A glutamate sits in a loop at one side of this site on elongation factor P from Mycoplasmatota, placing a negative charge beside strands that display two tyrosines, a leucine and a methionine. The designs below are variants of a 94-residue minibinder that meets this surface through helices 1 and 4. All structures and binding outcomes are computed predictions, not measurements.

Target sequence: MAEMIEAKNLRNGQTIFGPNKEILLVLENTFNKTAMRQGIVKTKVKNLRTGAIVWLEFTGDKLEQVIIDKKKMNFLYKDGNNFVFMDQKDYSQIEINEKKLEWEKNFITEEIEVTVITYQDEILGVNLPDLVPIEVEFAEDAIQGNTANMARKKARLVTGYELDVPQFINTGDKIVIATVDGNYRERFNK

Starting binder: SEENEKLLAEFKDLIFKDLDAFMEYISGYEEEVAALARQKPGLLERGEAIKAEFEAFKNAGYDLKDPDQRKEHRRIERQIGAEAFLFFRDLLHN

Here is the predicted structure of the unmutated complex.
Amino acid sequence: MAEMIEAKNLRNGQTIFGPNKEILLVLENTFNKTAMRQGIVKTKVKNLRTGAIVWLEFTGDKLEQVIIDKKKMNFLYKDGNNFVFMDQKDYSQIEINEKKLEWEKNFITEEIEVTVITYQDEILGVNLPDLVPIEVEFAEDAIQGNTANMARKKARLVTGYELDVPQFINTGDKIVIATVDGNYRERFNK
Amino acid sequence: SEENEKLLAEFKDLIFKDLDAFMEYISGYEEEVAALARQKPGLLERGEAIKAEFEAFKNAGYDLKDPDQRKEHRRIERQIGAEAFLFFRDLLHN
């Protein structure tokens, strides 16, 4: 039995079926009260299969909620263009093509746990921890000078991701990155 | 069984932490592993293939001072570890 929810009651984080059988993650929900009998619900959603973010409108609709499975997995190794993960509970191993992980691949290391999101047996995507510690593979030499110490410099993580870091970051350091925006947050303290 | 689950968890930790140490440890149980592997179709051959792959990996002569070779060495080490772990999961699975 599918669980139904009125559109006006949608909240951030809920997952619903869209009109074309899309699997949509609710990001934002607003209800416009009018002088008329029905209000209009405007809902910002992310299509979990395509990554597209769109606004939808509903009037008095009931929507079917989607049951999403979340599996905690660890990255093992890369096999060609595929990332190989192992489930923490049943030890099954799966491959996810890097084209489905264009953003996430910048932050996936052997040291982090990812959450693989599925609907039935379909892999919808991967959630990363908000903050991840990653080793710096290369950092530019520090520049000298009074105000130059405040300028940021280029670094590349062992994952290949390039970012701006403070002058005091050196090759071989481990740093904490916010996965939402890819920005340096702090040095990693053990 | 619960004993096998606990043993697999311990093997997982050792394999992915230090494959060389795991392979040396398990070599002391070669006859027992072989006896169990014979009870399941194809498992003995998988075990032999993993052992040969590990020996070739050890003999490949990677220069770990070279960052690119160090990365490739780690990648292959993890791949062999994953294969070994699946072998022992299947070996100990009823």

Each design is compared with the template, the best design up to that point. Substitutions always refer to the binder.

## Design 1: R78A/R89V

In helix 4, Arg78 forms a salt bridge with the target's loop glutamate, Glu110, and hydrogen bonds to the backbone of Phe75 and Leu76. Binder Arg89 only grazes target residues Asp90 to Ser92. The variant is predicted to bind far worse, with no reliable pose. Losing the Arg78 network is the likelier cause, although the substitutions are not separated.

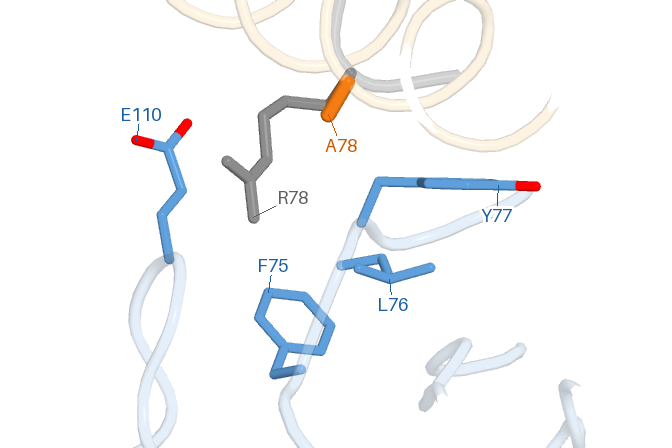
R78A beside target Phe75, Leu76 and Glu110, with the old side chain gray, the new one orange and target residues blue. In every panel, a dashed line is a polar contact in that particular model; the text counts only contacts that most of the models share.

## Design 2: K71R/Q79K

On the same helix, Lys71 pairs with target Glu137, and Gln79 rests against target Tyr77. This design is predicted to bind better and becomes the template. Both new residues keep the same partners, so the contacts do not explain the gain.

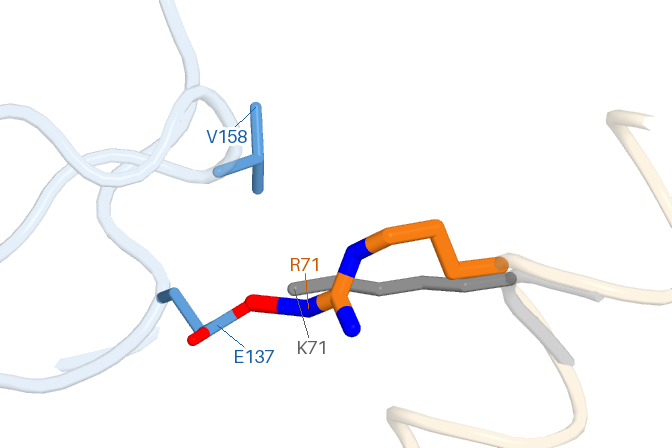
K71R with target Glu137 and Val158.

## Design 3: F16H/R89E

Phe16, in helix 1, lies against target Leu76, while Arg89 skims the stretch around target Asp90. Predicted binding is far worse, and the binder cannot be placed with confidence. Histidine may weaken a hydrophobic contact, and glutamate may be repelled by Asp90.

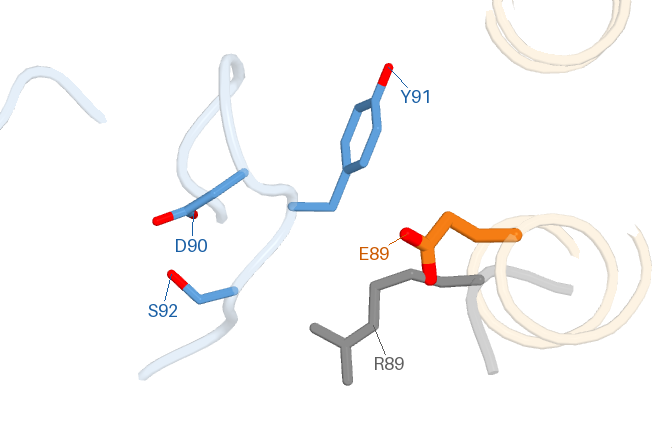
R89E near target Asp90, Tyr91 and Ser92.

## Design 4: R78G/F85Y

Arg78 links the target backbone to Glu110, and Phe85, further along helix 4, covers target Met86 and Tyr91. The pair is predicted to bind far worse, with no dependable pose. Glycine removes the arginine's contacts and may loosen the helix, but the added hydroxyl could also contribute.

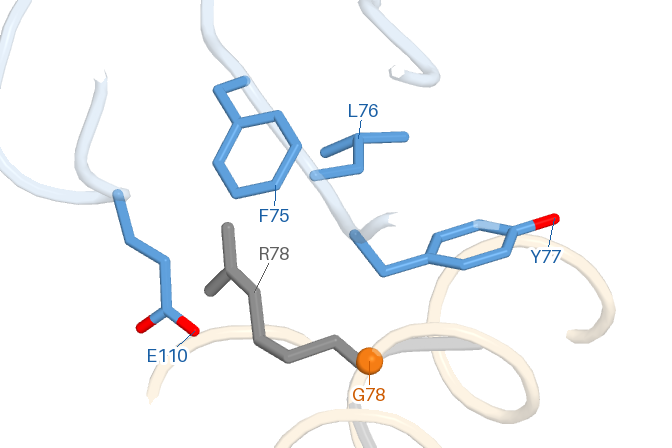
R78G laid onto the earlier design's pose, with target Phe75, Leu76 and Glu110.

## Design 5: R74V

Arg74, one turn from binder Arg78, makes a second salt bridge to target Glu110. This substitution alone makes predicted binding far worse and leaves the pose uncertain. Valine is short, uncharged and less suited to a helix, and the lost charge pair probably matters.

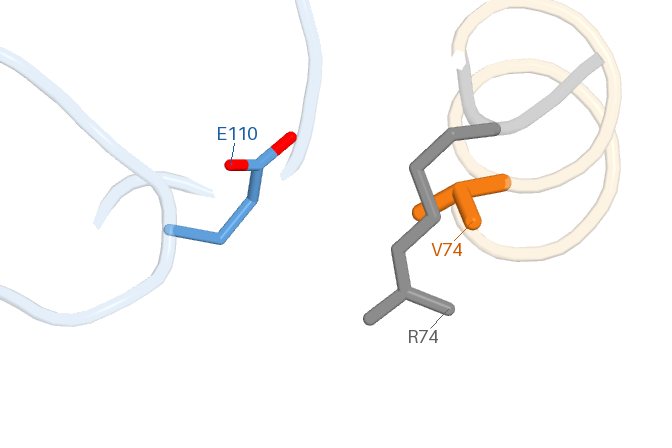
R74V beside target Glu110.

## Design 6: K12F/A82F

Lys12, in helix 1, lies across target Met86 and Tyr91. In helix 4, Ala82 meets target Tyr77, and its backbone hydrogen bonds to target Gln93. With two phenylalanines, the design is predicted to bind far worse. No trustworthy pose emerges; a ring may not fit where the alanine methyl sat, though the loss of Lys12 could matter too.

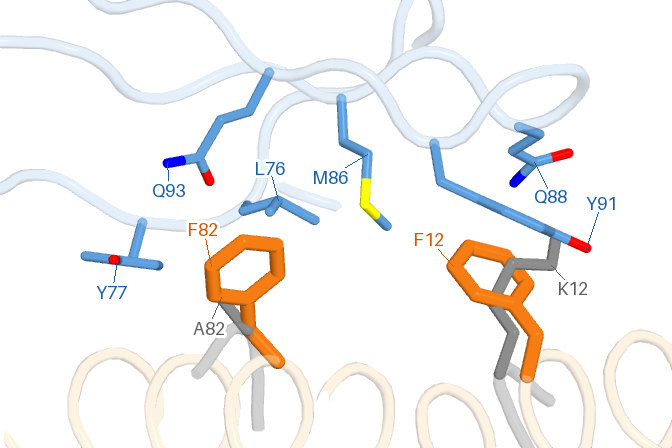
A82F and K12F among target Tyr77, Met86, Tyr91 and Gln93.

## Design 7: F85Y/L86Q

Phe85 contacts target Met86 and Tyr91, and its neighbour Leu86 leans on target Gln93. The prediction is for far worse binding, without a well-defined complex. Both designs containing Tyr85 fare badly, suggesting that its hydroxyl is poorly accommodated, but neither tests it alone.

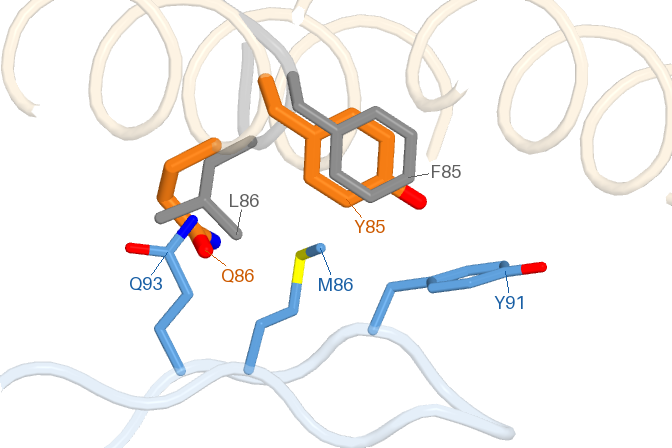
F85Y and L86Q with target Met86, Tyr91 and Gln93.

## Design 8: N4Q/F57L

Neither Asn4 in helix 1 nor Phe57 in helix 3 touches the target consistently. Predicted binding is essentially unchanged, and the template stays. The replacements also make no lasting contact, which probably explains the tolerance.

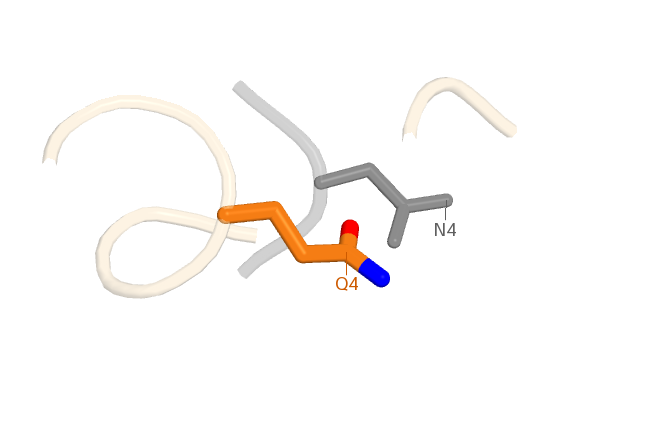
N4Q, with no target residue close enough to draw.

## Design 9: R71K/R89V

Arg71, paired with target Glu137, returns to lysine, and valine replaces the loosely engaged Arg89. The result is predicted to bind better, and both substitutions are carried forward. Lys71 keeps the salt bridge, while Val89 now sits against target Tyr91. This nonpolar contact plausibly supplies the gain, and it points to R78A as the damaging change in design 1.

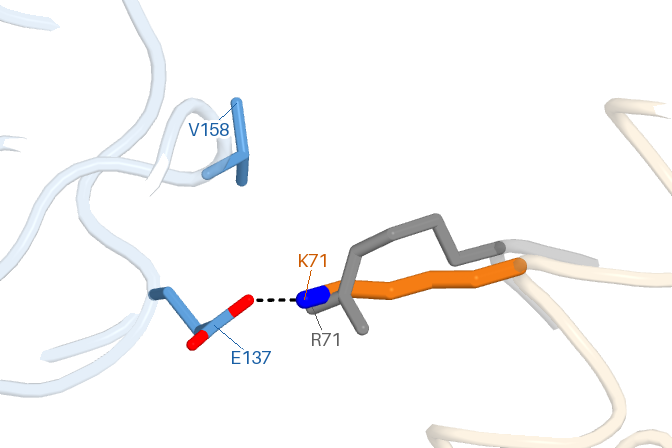
R71K with target Glu137 and Val158.

## Design 10: L86G

In this template, Leu86 only brushes target Gln93. Removing its side chain gives a design that is predicted to bind better and becomes the template. Gly86 makes equally marginal contact, so the interface offers no clear explanation, beyond suggesting that leucine's bulk is unnecessary.

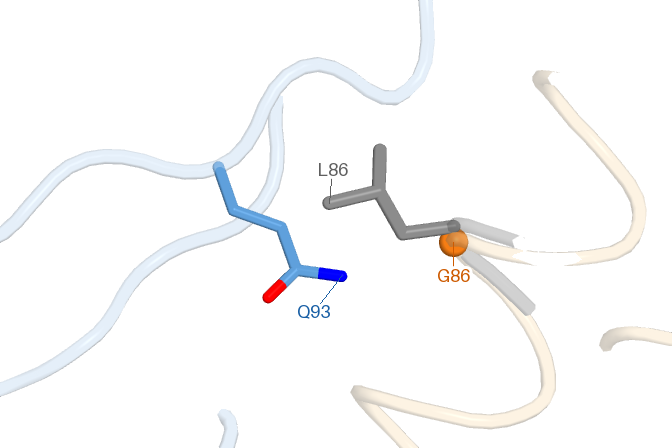
L86G beside target Gln93.

## Design 11: A9Q

Ala9, in helix 1, is just within reach of target Tyr91. The variant is predicted to bind about as well and is not retained. Gln9 hydrogen bonds to Tyr91, as does binder Glu5, which also settles against that residue. The new bonds may merely replace ones these groups made with water.

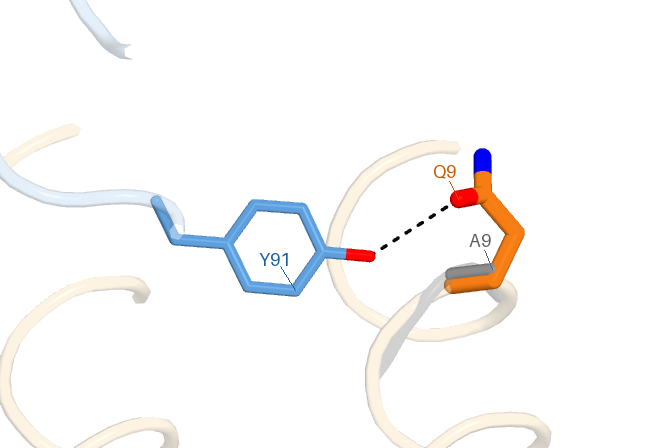
A9Q beside target Tyr91.

## Design 12: F16M/R78H

Phe16 and Arg78 both contact target Leu76, and the arginine also holds the target backbone and Glu110. Binding is predicted to be far worse. Met16 leaves Leu76 and only grazes target Glu111. His78 still touches Glu110 but makes neither the salt bridge nor the backbone bonds, probably because it is shorter and mostly neutral. New contacts from binder Lys71 to the target's Val158 backbone, and from binder Ala82 to Leu76, do not compensate.

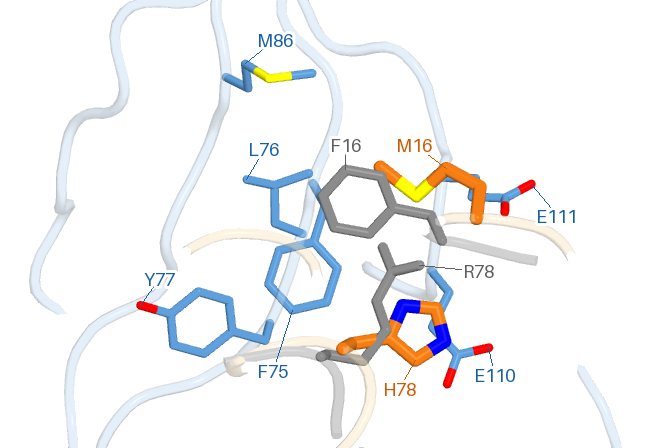
R78H and F16M with target Phe75, Leu76, Glu110 and Glu111.

## Design 13: E5R/R75Q

Glu5 lightly touches target Tyr91, while Arg75, in helix 4, hydrogen bonds to the backbone of target Lys78. This combination is predicted to bind far worse. Gln75 preserves the bond, but Arg5 has no stable contact and binder Arg78 no longer rests on target Leu76. These modest shifts do not fully explain so large a loss, and either substitution could be responsible.

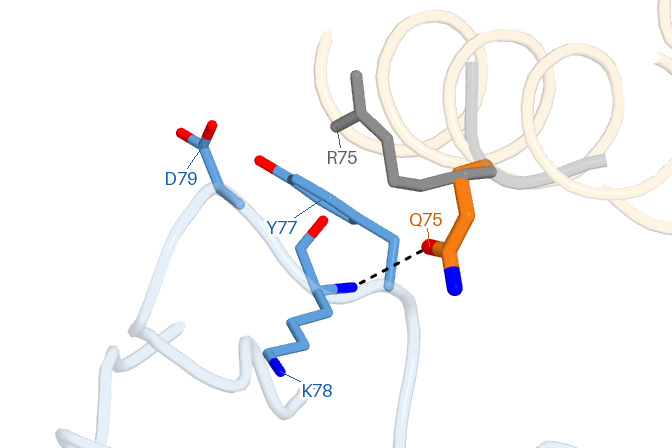
R75Q near target Tyr77, Lys78 and Asp79.

## Design 14: R78D

Here Arg78, the partner of target Phe75, Leu76 and Glu110, is replaced alone. The charge reversal is predicted to bind far worse. Asp78 loses the backbone bonds and puts a negative charge near Glu110, probably turning attraction into repulsion. Binder Lys71 and Ala82 gain the same contacts as in design 12, again without rescue.

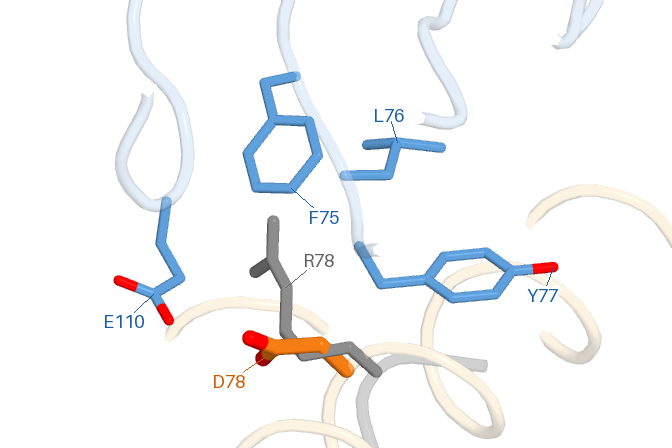
R78D with target Phe75, Leu76 and Glu110.

## Design 15: K71R/A82V

Lys71 pairs with target Glu137, and Ala82 sits against target Tyr77. Far worse binding is predicted, and the pose is unresolved. Since an earlier template carried Arg71, valine is the likelier cause. As with phenylalanine, extra bulk at position 82 may hold the helix away from the target.

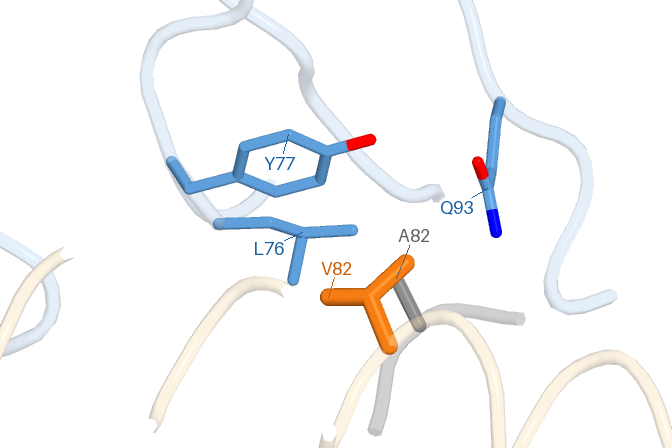
A82V among target Leu76, Tyr77 and Gln93.

## Design 16: A56E/K71R

Ala56, in helix 3, has no regular target partner, whereas Lys71 bridges to target Glu137. Predicted binding stays about level, and the template is kept. Glu56 remains off the interface and Arg71 maintains the bridge, which further implicates A82V in design 15.

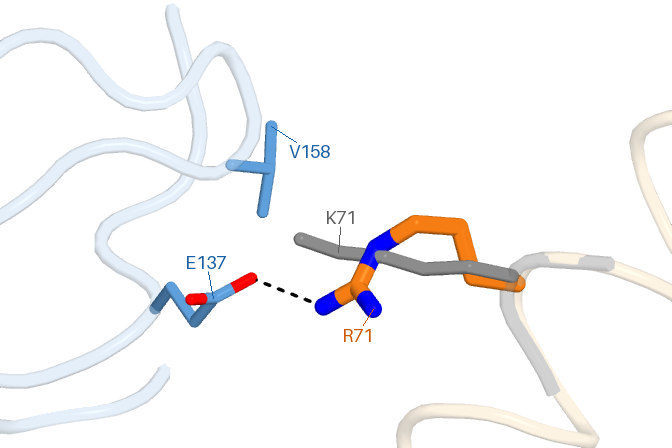
K71R beside target Glu137 and Val158.

## Design 17: A56E/F85M

The same helix 3 substitution now accompanies a change at Phe85, which covers target Met86 and Tyr91. The design is predicted to bind much like the template and is not adopted. Met85 keeps the Tyr91 contact, and binder Phe16 picks up target Met86. A flexible nonpolar side chain thus appears able to stand in for the ring.

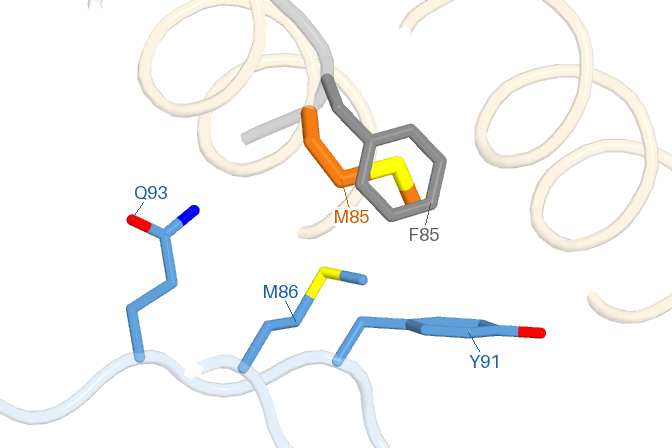
F85M with target Met86, Tyr91 and Gln93.

## What the target wants from a binder

The best design overall is design 10, which carries Q79K/L86G/R89V and is predicted to bind far better than the start, with a confidently modelled interface.

Final binder: SEENEKLLAEFKDLIFKDLDAFMEYISGYEEEVAALARQKPGLLERGEAIKAEFEAFKNAGYDLKDPDQRKEHRRIERKIGAEAFGFFVDLLHN

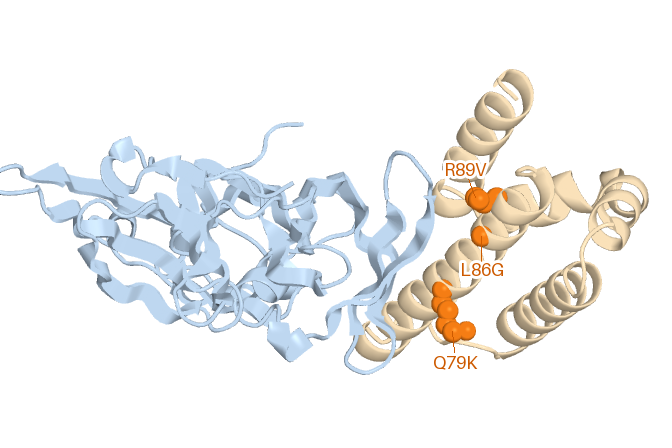
The final complex, with the target pale blue, the binder pale orange and side chains that differ from the start as orange spheres.

Above all, the predictions favor arginines at binder positions 74 and 78, both paired with target Glu110, with Arg78 also reaching the backbone of Phe75 and Leu76. Either lysine or arginine serves at position 71 opposite target Glu137. Arg75 is best kept, although it is never changed alone, and Lys79 is compatible with target Tyr77.

Over the target's strands, the predictions favor a small alanine at binder position 82, phenylalanine or methionine at 85, and valine at 89 against target Tyr91. From helix 1, Leu8, Lys12 and Phe16 complete the cover over target Leu76, Met86 and Tyr91. Binder position 86 needs no side chain.

The changes to avoid are a short, neutral or acidic residue facing Glu110, added bulk at position 82 and, less certainly, polar groups at positions 16 and 85. Extra hydrogen bonds to target Tyr91 bring no evident predicted benefit.